User: An arginine sits among hydrophobic side chains on the strands of my target, a Roseateles protein containing a putative pyridoxamine 5'-phosphate oxidase domain. What suits this site?

The target is: MARLPDAWIAHLQEGVTLRVGSCTPEGQPELHFAHGAWALPDGRLEVLVRSLQGAELLAAIRATGRVAVCAGRPSNYHVLHVKGIDAEVLPASAEQAPKLAHCFEAWLRQIEMFGADRRQVMAVLGELTPAQLSCVRFTPLAAWDQTPGPGAGQAIDLMP

The starting 64-residue minibinder is: MKKLLEELAESGNPEASDMLFELFDMAISLGILPNDVKTVKELIEKYEKYREIWKKEIKDYDFN

This is the structural model for those sequences.
């Protein structure tokens, strides 16, 4: 079972923006932001996407089983790209709420460095609970370090 | 930043949450500083251009 190295798993949980993409069977790209990401014990990854606003992306994922995730940290420009297969869409569960909260708090601290006021951010976001979210669970197939600089685009060796 | 966030919160735009995330993603991807985006209208315009770039990147992941 392929899995991300521990350092890149930690990257997902230390405050990142999460872009999620897929294509329909007809080749139409779909994309939306996600709100939390983590690894399961077996090496699969999960990301949470708003069910209503991300419906087109989620439909593409259901149809093709393919997903791509880009996770970038605003404060230092560290960027992970992951290509996944065997993707499935599930309702987010209440048991995922602590992981979601952890990821959200870390992201909030990142954007506060740019002057974003916490109260205003919360007013924009509204409620962000598992009831509003779908879980995309997938097997990582390939990953790259896309951090700008000399090593940009270097493949990440997935762990056995 | 303060005025932009206030406008987003008051806009009633169903995509306002994602636009907030996109603001900070543009900094990473394009070097557009979050504080240089002043209005929701400006954010929407930059977002549309950015999504076209991102769509091209997604197609490179072999979804054929």
């Amino acid at each position: 079972m392929a899995r991300l190295p521990d350092a890149w798993i930690a990257h997902l949980q230390e405050g990142v923006t999460l872009r999620v993409g897929s294509c329909t069977p007809e080749g139409q790209p779909e994309l939306h932001f996600a709100h939390g990401a983590w690894a399961l014990p077996d090496g699969r990854l999960e990301v949470l996407v708003r069910s209503l606003q991300g419906a087109e992306l989620l439909a593409a994922i259901r149809a093709t089983g393919r997903v791509a995730v880009c996770a970038g940290r605003p404060s230092n420009y560290h960027v992970l790209h992951v290509k996944g297969i065997d993707a499935e869409v599930l309702p987010a569960s209440a048991e995922q709420a602590p992981k979601l909260a952890h990821c959200f708090e870390a992201w909030l601290r990142q954007i506060e460095m740019f002057g974003a006021d916490r109260r205003q951010v919360m007013a924009v976001l509204g409620e962000l609970t598992p009831a509003q979210l779908s879980c995309v669970r997938f097997t990582p197939l390939a990953a790259w370090d896309q951090t700008p600089g000399p090593g940009a685009g270097q493949a990440i060796d997935l762990m056995p | 930043m303060k005025k932009l966030l206030e406008e987003l919160a008051e806009s009633g735009n169903p995509e306002a949450s994602d636009m907030l995330f996109e603001l900070f993603d543009m900094a990473i991807s394009l070097g557009i500083l979050p504080n240089d985006v002043k209005t929701v209208k400006e954010l929407i315009e930059k977002y549309e251009k950015y999504r076209e770039i991102w769509k091209k990147e997604i197609k490179d992941y072999d979804f054929n």

Reply: The binder's first helix lies against target Gln120 and Val124, its second crosses Phe33 and Trp107, and its third follows the strands around that arginine, Arg19. Every structure and effect on binding here is computed, not measured.

User: With the start as the running best, does Asp62Glu compromise binding?

Reply: Yes, it is predicted to. Binder Asp62 ends the third helix, its backbone hydrogen-bonded to target Arg66. Glutamate keeps the charge, so its extra length may be the problem, but the candidate has no reliable pose.

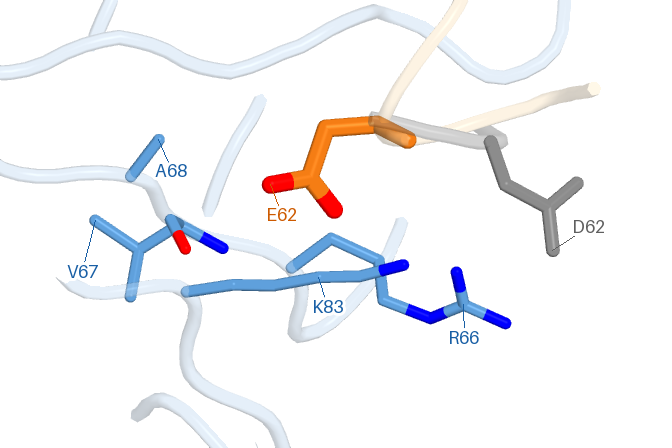
Asp62Glu beside target Arg66 and Lys83, with the old side chain gray, the new orange and target residues blue. The close-ups each come from a single predicted structure, whose polar contacts are dashed; a bond that most other predictions lack is treated as absent in the text.

User: Which direction does affinity move with Phe63Tyr?

Reply: Downward, in the prediction. Phe63, in the binder's tail, rests against target Ser22, Cys23 and Arg66. An added hydroxyl may fit poorly there, though its placement is uncertain.

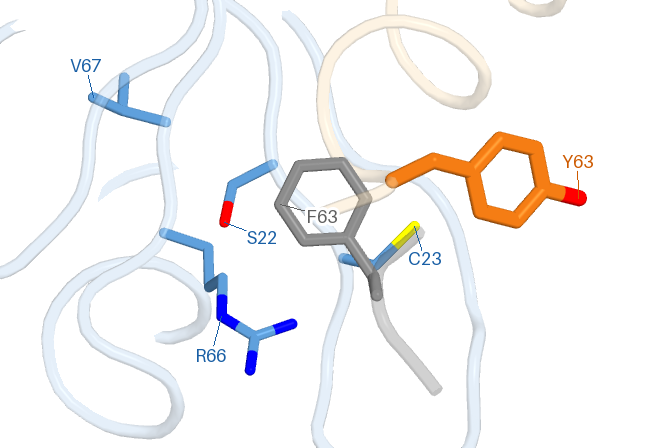
Phe63Tyr, overlaid on the earlier pose, near target Ser22, Cys23 and Arg66.

User: Is binding preserved, improved or reduced following Leu5Arg, Leu8Val and Glu22Tyr?

Reply: Greatly reduced, as modelled. The first-helix leucines cover target Ala116, Gln120 and Val124, while binder Glu22 meets target Phe33. Losing hydrophobic cover could hurt, but no substitution can be singled out.

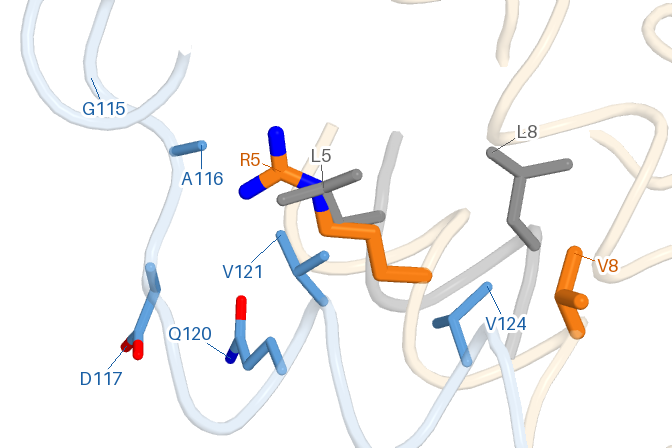
Leu5Arg and Leu8Val near target Ala116, Gln120 and Val124.

User: Is binding preserved in the candidate with Leu20Trp, Ser29Glu and Lys59His?

Reply: No, predicted binding falls sharply. Binder Leu20 nestles among target Trp107, Val121, Val124 and Leu125, where tryptophan may be too bulky. Binder Ser29 grazes target Arg19 and Lys59 touches target Pro29; the new contacts are unresolved.

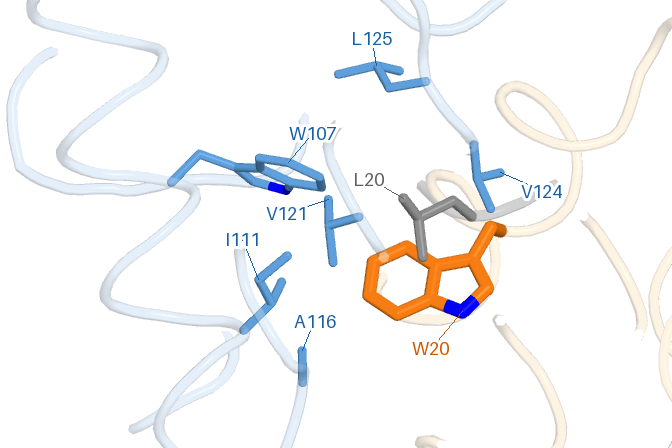
Leu20Trp among target Trp107, Val121, Val124 and Leu125.

User: Do Lys2Tyr, Leu8Phe and Pro34Gly compromise binding?

Reply: Yes, severely in the prediction. The original residues meet target Gln120, Val124 and Phe114, respectively. Larger rings might crowd the first helix and glycine might loosen the loop, but no dependable pose settles it.

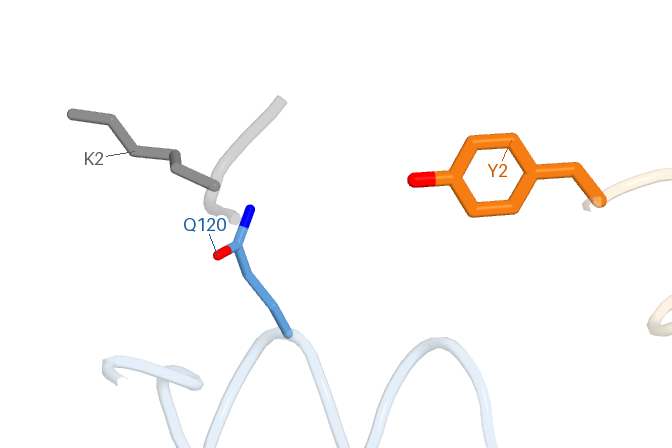
Lys2Tyr, overlaid on the earlier pose, beside target Gln120.

User: Which way does affinity move with Met1Asn, Lys55Val and Glu57Phe?

Reply: Far downward, as computed. Binder Met1 lies on target Gly115 and Ala116, Lys55 lies on target Pro29 and Leu31, and Glu57 forms a salt bridge with target Arg19. Phenylalanine cannot keep that bridge, though any of the three could be responsible.

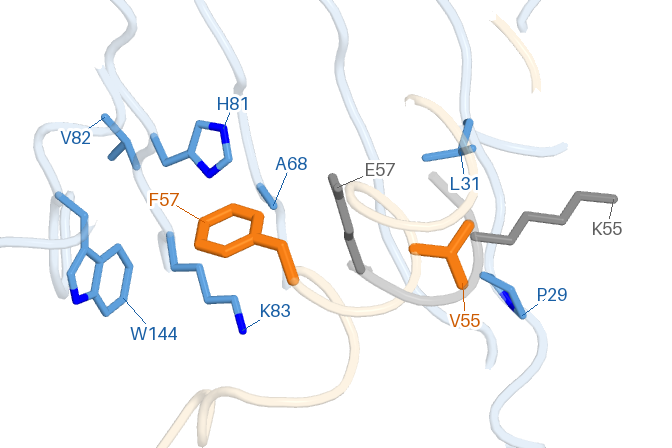
Glu57Phe and Lys55Val with target Pro29, Leu31 and His81.

User: Is binding preserved, improved or reduced following Met1Arg, Arg51Val and Tyr61Gln?

Reply: It is predicted to be much reduced. Binder Tyr61 contacts target Ala68, Lys83 and Trp144 and hydrogen-bonds to His81. Losing its ring may matter, but so may disturbing binder Met1, or Arg51's contact with target Leu31.

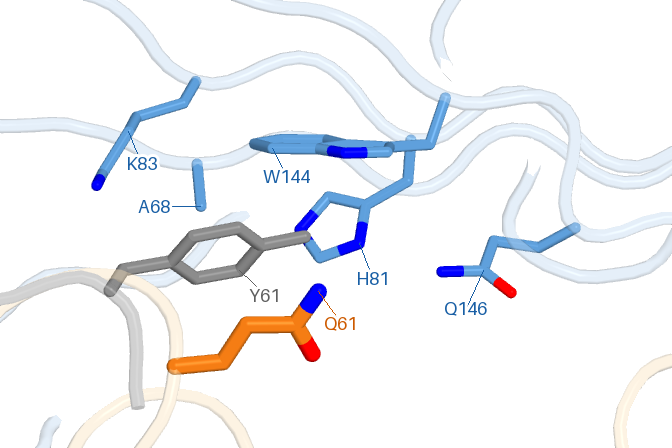
Tyr61Gln near target Ala68, His81, Lys83 and Trp144.

User: Is binding preserved in the Trp54Arg candidate?

Reply: Preserved and greatly improved, by prediction, making this the running best. Third-helix Trp54 lies against target Arg19, Val20 and Leu31. Arginine keeps the Arg19 and Leu31 contacts but brings like charges together, and binder Glu57 loses its salt bridge. Elsewhere, binder Asp18 gains a hydrogen bond to the target's Phe33 backbone. Removing the bulky ring may let the binder settle better; the local contacts alone don't explain the gain.

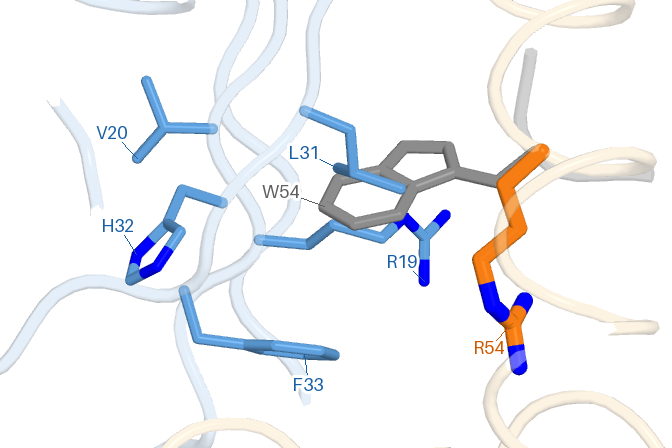
Trp54Arg beside target Arg19, Val20 and Leu31.

User: Do Phe21Asn, Pro34Met and Asn35Leu compromise binding relative to that running best?

Reply: Yes, the predicted loss is large. Second-helix Phe21 sits among target Thr17, Phe33, His35, Trp107 and Leu125, while both loop residues engage target Phe114. Small, polar asparagine probably fills the ring's pocket poorly, though its effect isn't isolated.

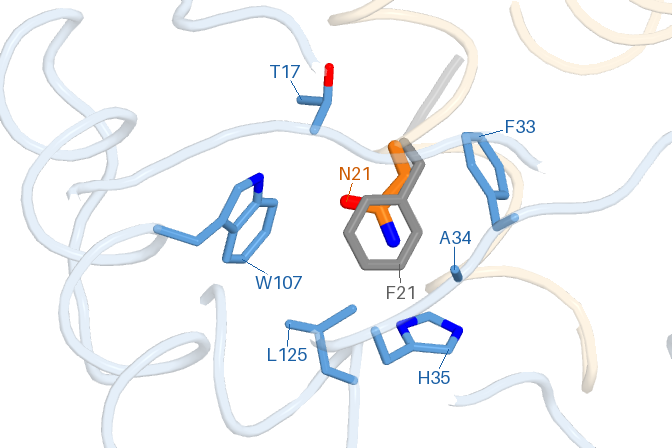
Phe21Asn among target Phe33, His35 and Trp107.

User: Which direction does affinity move with Asp62Ser?

Reply: Downward, as modelled. In the running best, binder Asp62 touches target Ala68 and hydrogen-bonds to His81. Serine retains only a backbone bond to target Lys83, suggesting that the carboxylate contributes here.

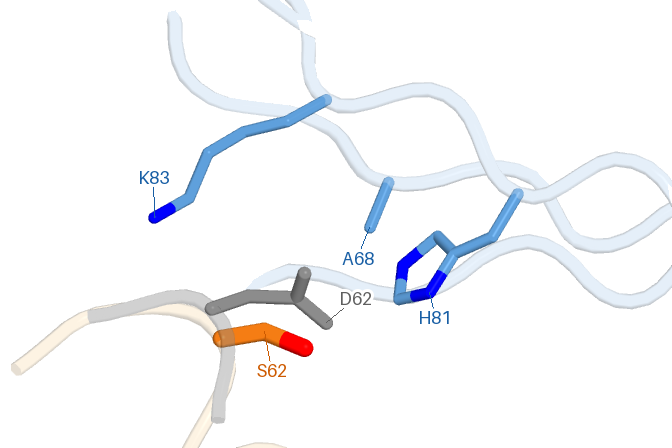
Asp62Ser near target Ala68, His81 and Lys83.

User: Is binding preserved, improved or reduced following Glu22Ala, Ala27Arg and Arg54Lys?

Reply: Improved in the prediction, so all three carry forward. Binder Ala22 still touches target Phe33, and Arg27 lies against target Tyr77, which alanine scarcely reaches. Binder Lys54 stays near target Arg19 but leaves Leu31. The longer reach at position 27 may help, but the credit belongs to the group.

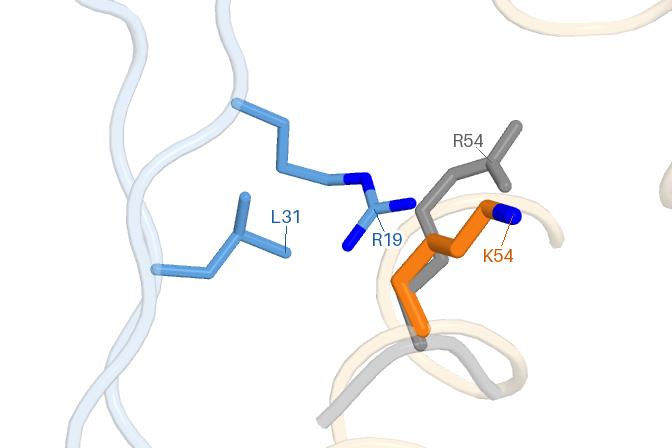
Arg54Lys beside target Arg19 and Leu31.

User: Is binding preserved in the Lys59Tyr candidate?

Reply: Yes, predicted binding is essentially preserved. This third-helix position trades contact with target Pro29 for Gly27, apparently an even exchange. The running best keeps lysine.

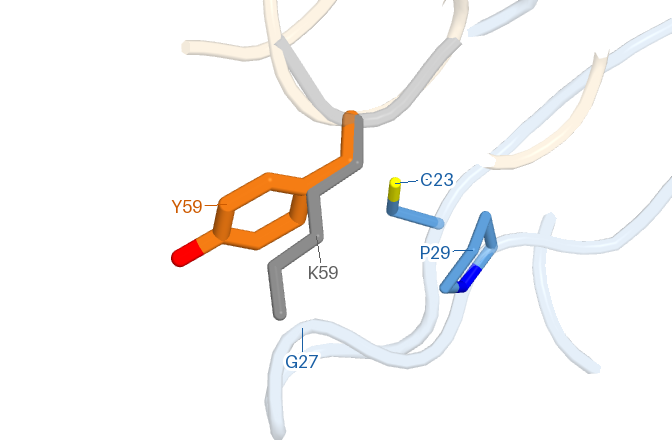
Lys59Tyr near target Gly27 and Pro29.

User: Do Phe21Tyr and Arg27Lys compromise binding?

Reply: No, they are a predicted improvement, and both join the running best. Binder Tyr21 keeps phenylalanine's contacts and adds a hydrogen bond to target His35. Binder Lys27 hydrogen-bonds to target Tyr77 and the Pro74 backbone, and touches Phe114. Each adds polar pairing without sacrificing packing, a plausible reason for their joint gain.

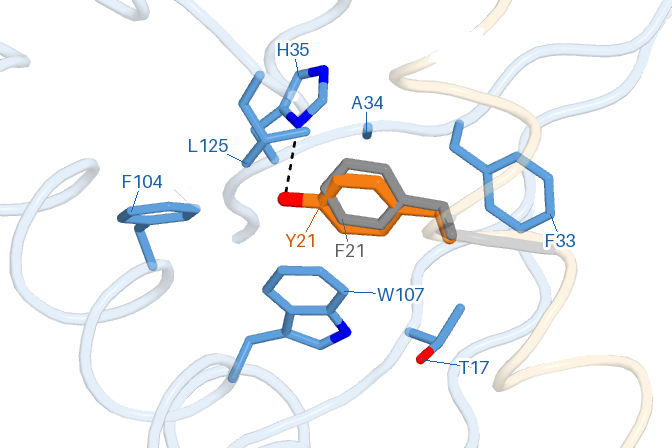
Phe21Tyr among target Phe33, His35 and Trp107.

User: Which way does affinity move with Phe24Leu and Asp62Ser?

Reply: Predicted affinity stays about level, and neither is kept. Binder Leu24 retains target Ile111 and Phe114 and adds Thr17, Pro74 and Trp107, while Ser62 again loses the bond to target His81. The new packing might offset that loss, or serine may cost less in this background.

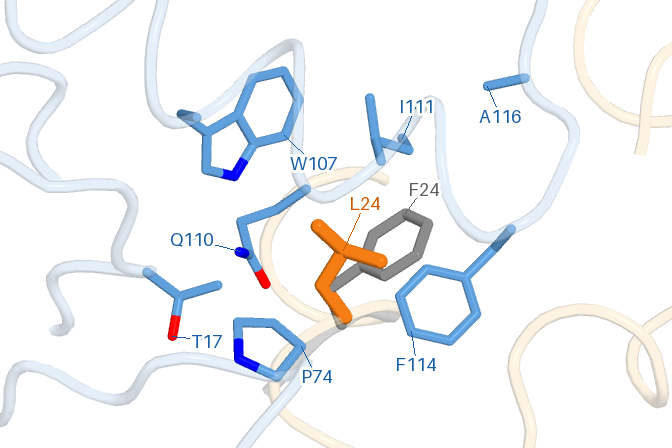
Phe24Leu near target Trp107, Ile111 and Phe114.

User: Is binding preserved, improved or reduced following Glu15Asp and Asp25Glu?

Reply: Preserved, as computed, so the running best stands. Binder Glu15 only brushes target His32, leaving little to lose. Binder Glu25 gives up aspartate's salt bridge to target Arg19 but touches Thr17 and Phe33, suggesting that the bridge is dispensable here.

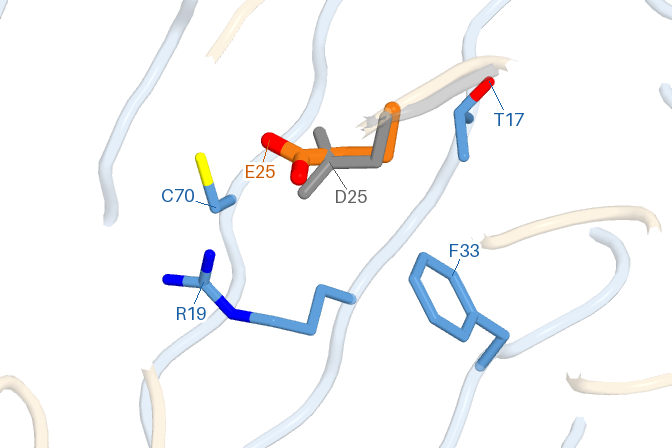
Asp25Glu beside target Thr17, Arg19 and Phe33.

User: Is binding preserved in the Ile58Thr candidate?

Reply: Yes, essentially, in the prediction. Threonine, branched like isoleucine, keeps the third helix against target Pro29 and Leu31 and adds Gly21, so some polarity seems tolerable. The running best retains isoleucine.

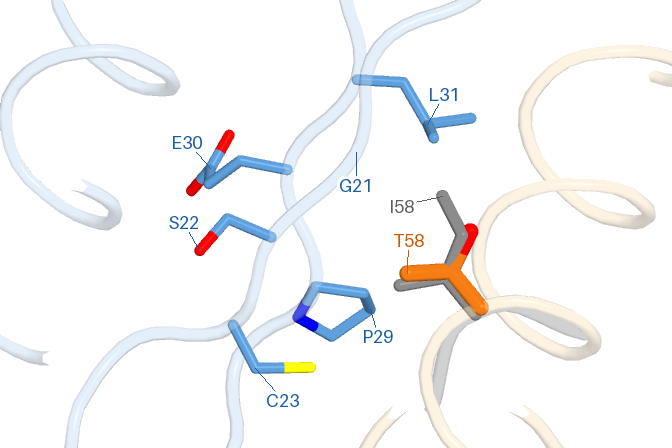
Ile58Thr near target Gly21, Pro29 and Leu31.

User: Do Leu8Ile, Asp18Phe and Phe63Tyr compromise binding?

Reply: Yes, modelled binding suffers heavily. Binder Asp18 hydrogen-bonds to target His32 and the Phe33 backbone, which a phenyl ring cannot do. However, Phe63Tyr is already unfavorable alone in the starting design, and Leu8Ile reshapes the side chain facing target Val124, so the cause remains open.

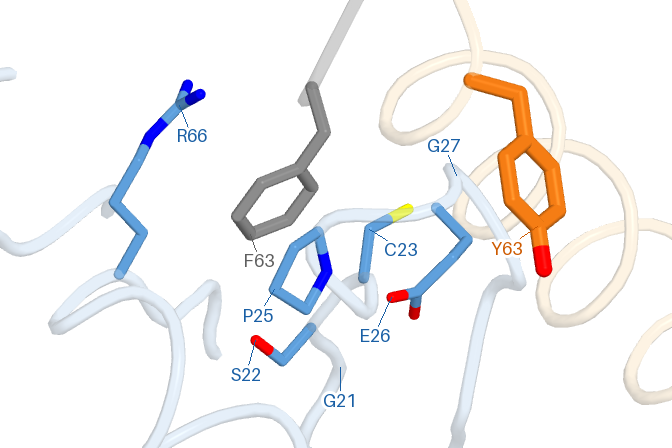
Phe63Tyr, overlaid on the earlier pose, near target Gly21, Cys23 and Arg66.

User: Which direction does affinity move with Ala9Val, Asp18Ser and Lys27Ala?

Reply: Steeply downward, by prediction. Binder Ala9 fits against target Ala123 and Val124, where valine may crowd. Shortening binder Asp18 and Lys27 probably costs hydrogen bonds along the second helix, though the pose is too uncertain to tell.

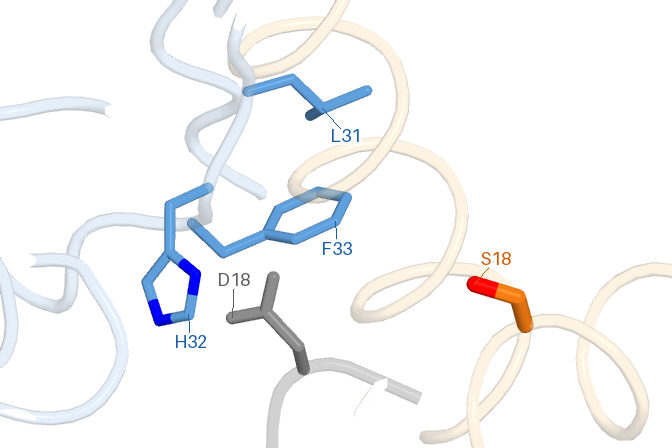
Asp18Ser, overlaid on the earlier pose, beside target His32 and Phe33.

User: Is binding preserved, improved or reduced following Met1Trp?

Reply: Greatly reduced, as modelled. Tryptophan keeps methionine's contacts with target Gly115 and Ala116 and hydrogen-bonds to the Phe114 backbone. But binder Asn35 loses its own bond there, and binder Tyr50 and Asp62 lose theirs to target Arg19 and Arg66. The large ring may shift the whole binder.

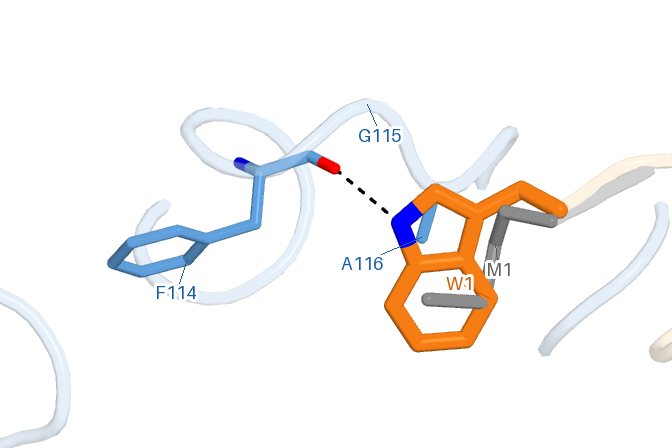
Met1Trp beside target Phe114, Gly115 and Ala116.

User: Which candidate is best overall?

Reply: The one carrying Phe21Tyr, Glu22Ala, Ala27Lys and Trp54Lys relative to the start. Its predicted binding is far better, and its interface is confidently modelled.

Its sequence is: MKKLLEELAESGNPEASDMLYALFDMKISLGILPNDVKTVKELIEKYEKYREIKKKEIKDYDFN

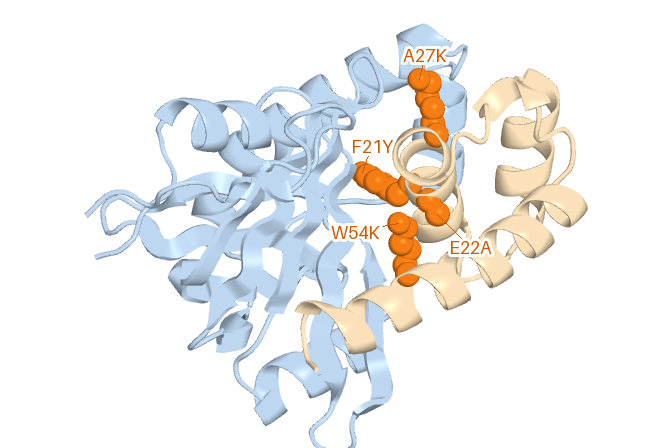
The final complex, with the target pale blue, the binder pale orange and side chains that differ from the start as orange spheres.

User: What does this target want from a binder?

Reply: The predictions favor a second helix with a hydrophobic face and polar partners around it. Binder Leu20, Phe24 and Ile28 supply packing, Tyr21 fills an aromatic pocket while bonding to target His35, Asp18 pairs with target His32, and Lys27 reaches target Pro74 and Tyr77. On the flanks, they favor keeping binder Leu5, Leu8 and Ala9 against the target helix bearing Val124, and Asp62 and Phe63 near target Arg66 and Ala68. At binder position 54, flexible arginine or lysine is preferred to tryptophan, despite the charge of target Arg19.

Single substitutions argue against tryptophan at binder positions 1 and 54, glutamate or serine at 62 and tyrosine at 63, while 58 and 59 tolerate some change. Grouped substitutions suggest, less firmly, avoiding extra bulk at 20, loss of the ring at 21, and loss of the hydrogen bonds at 18 and 27.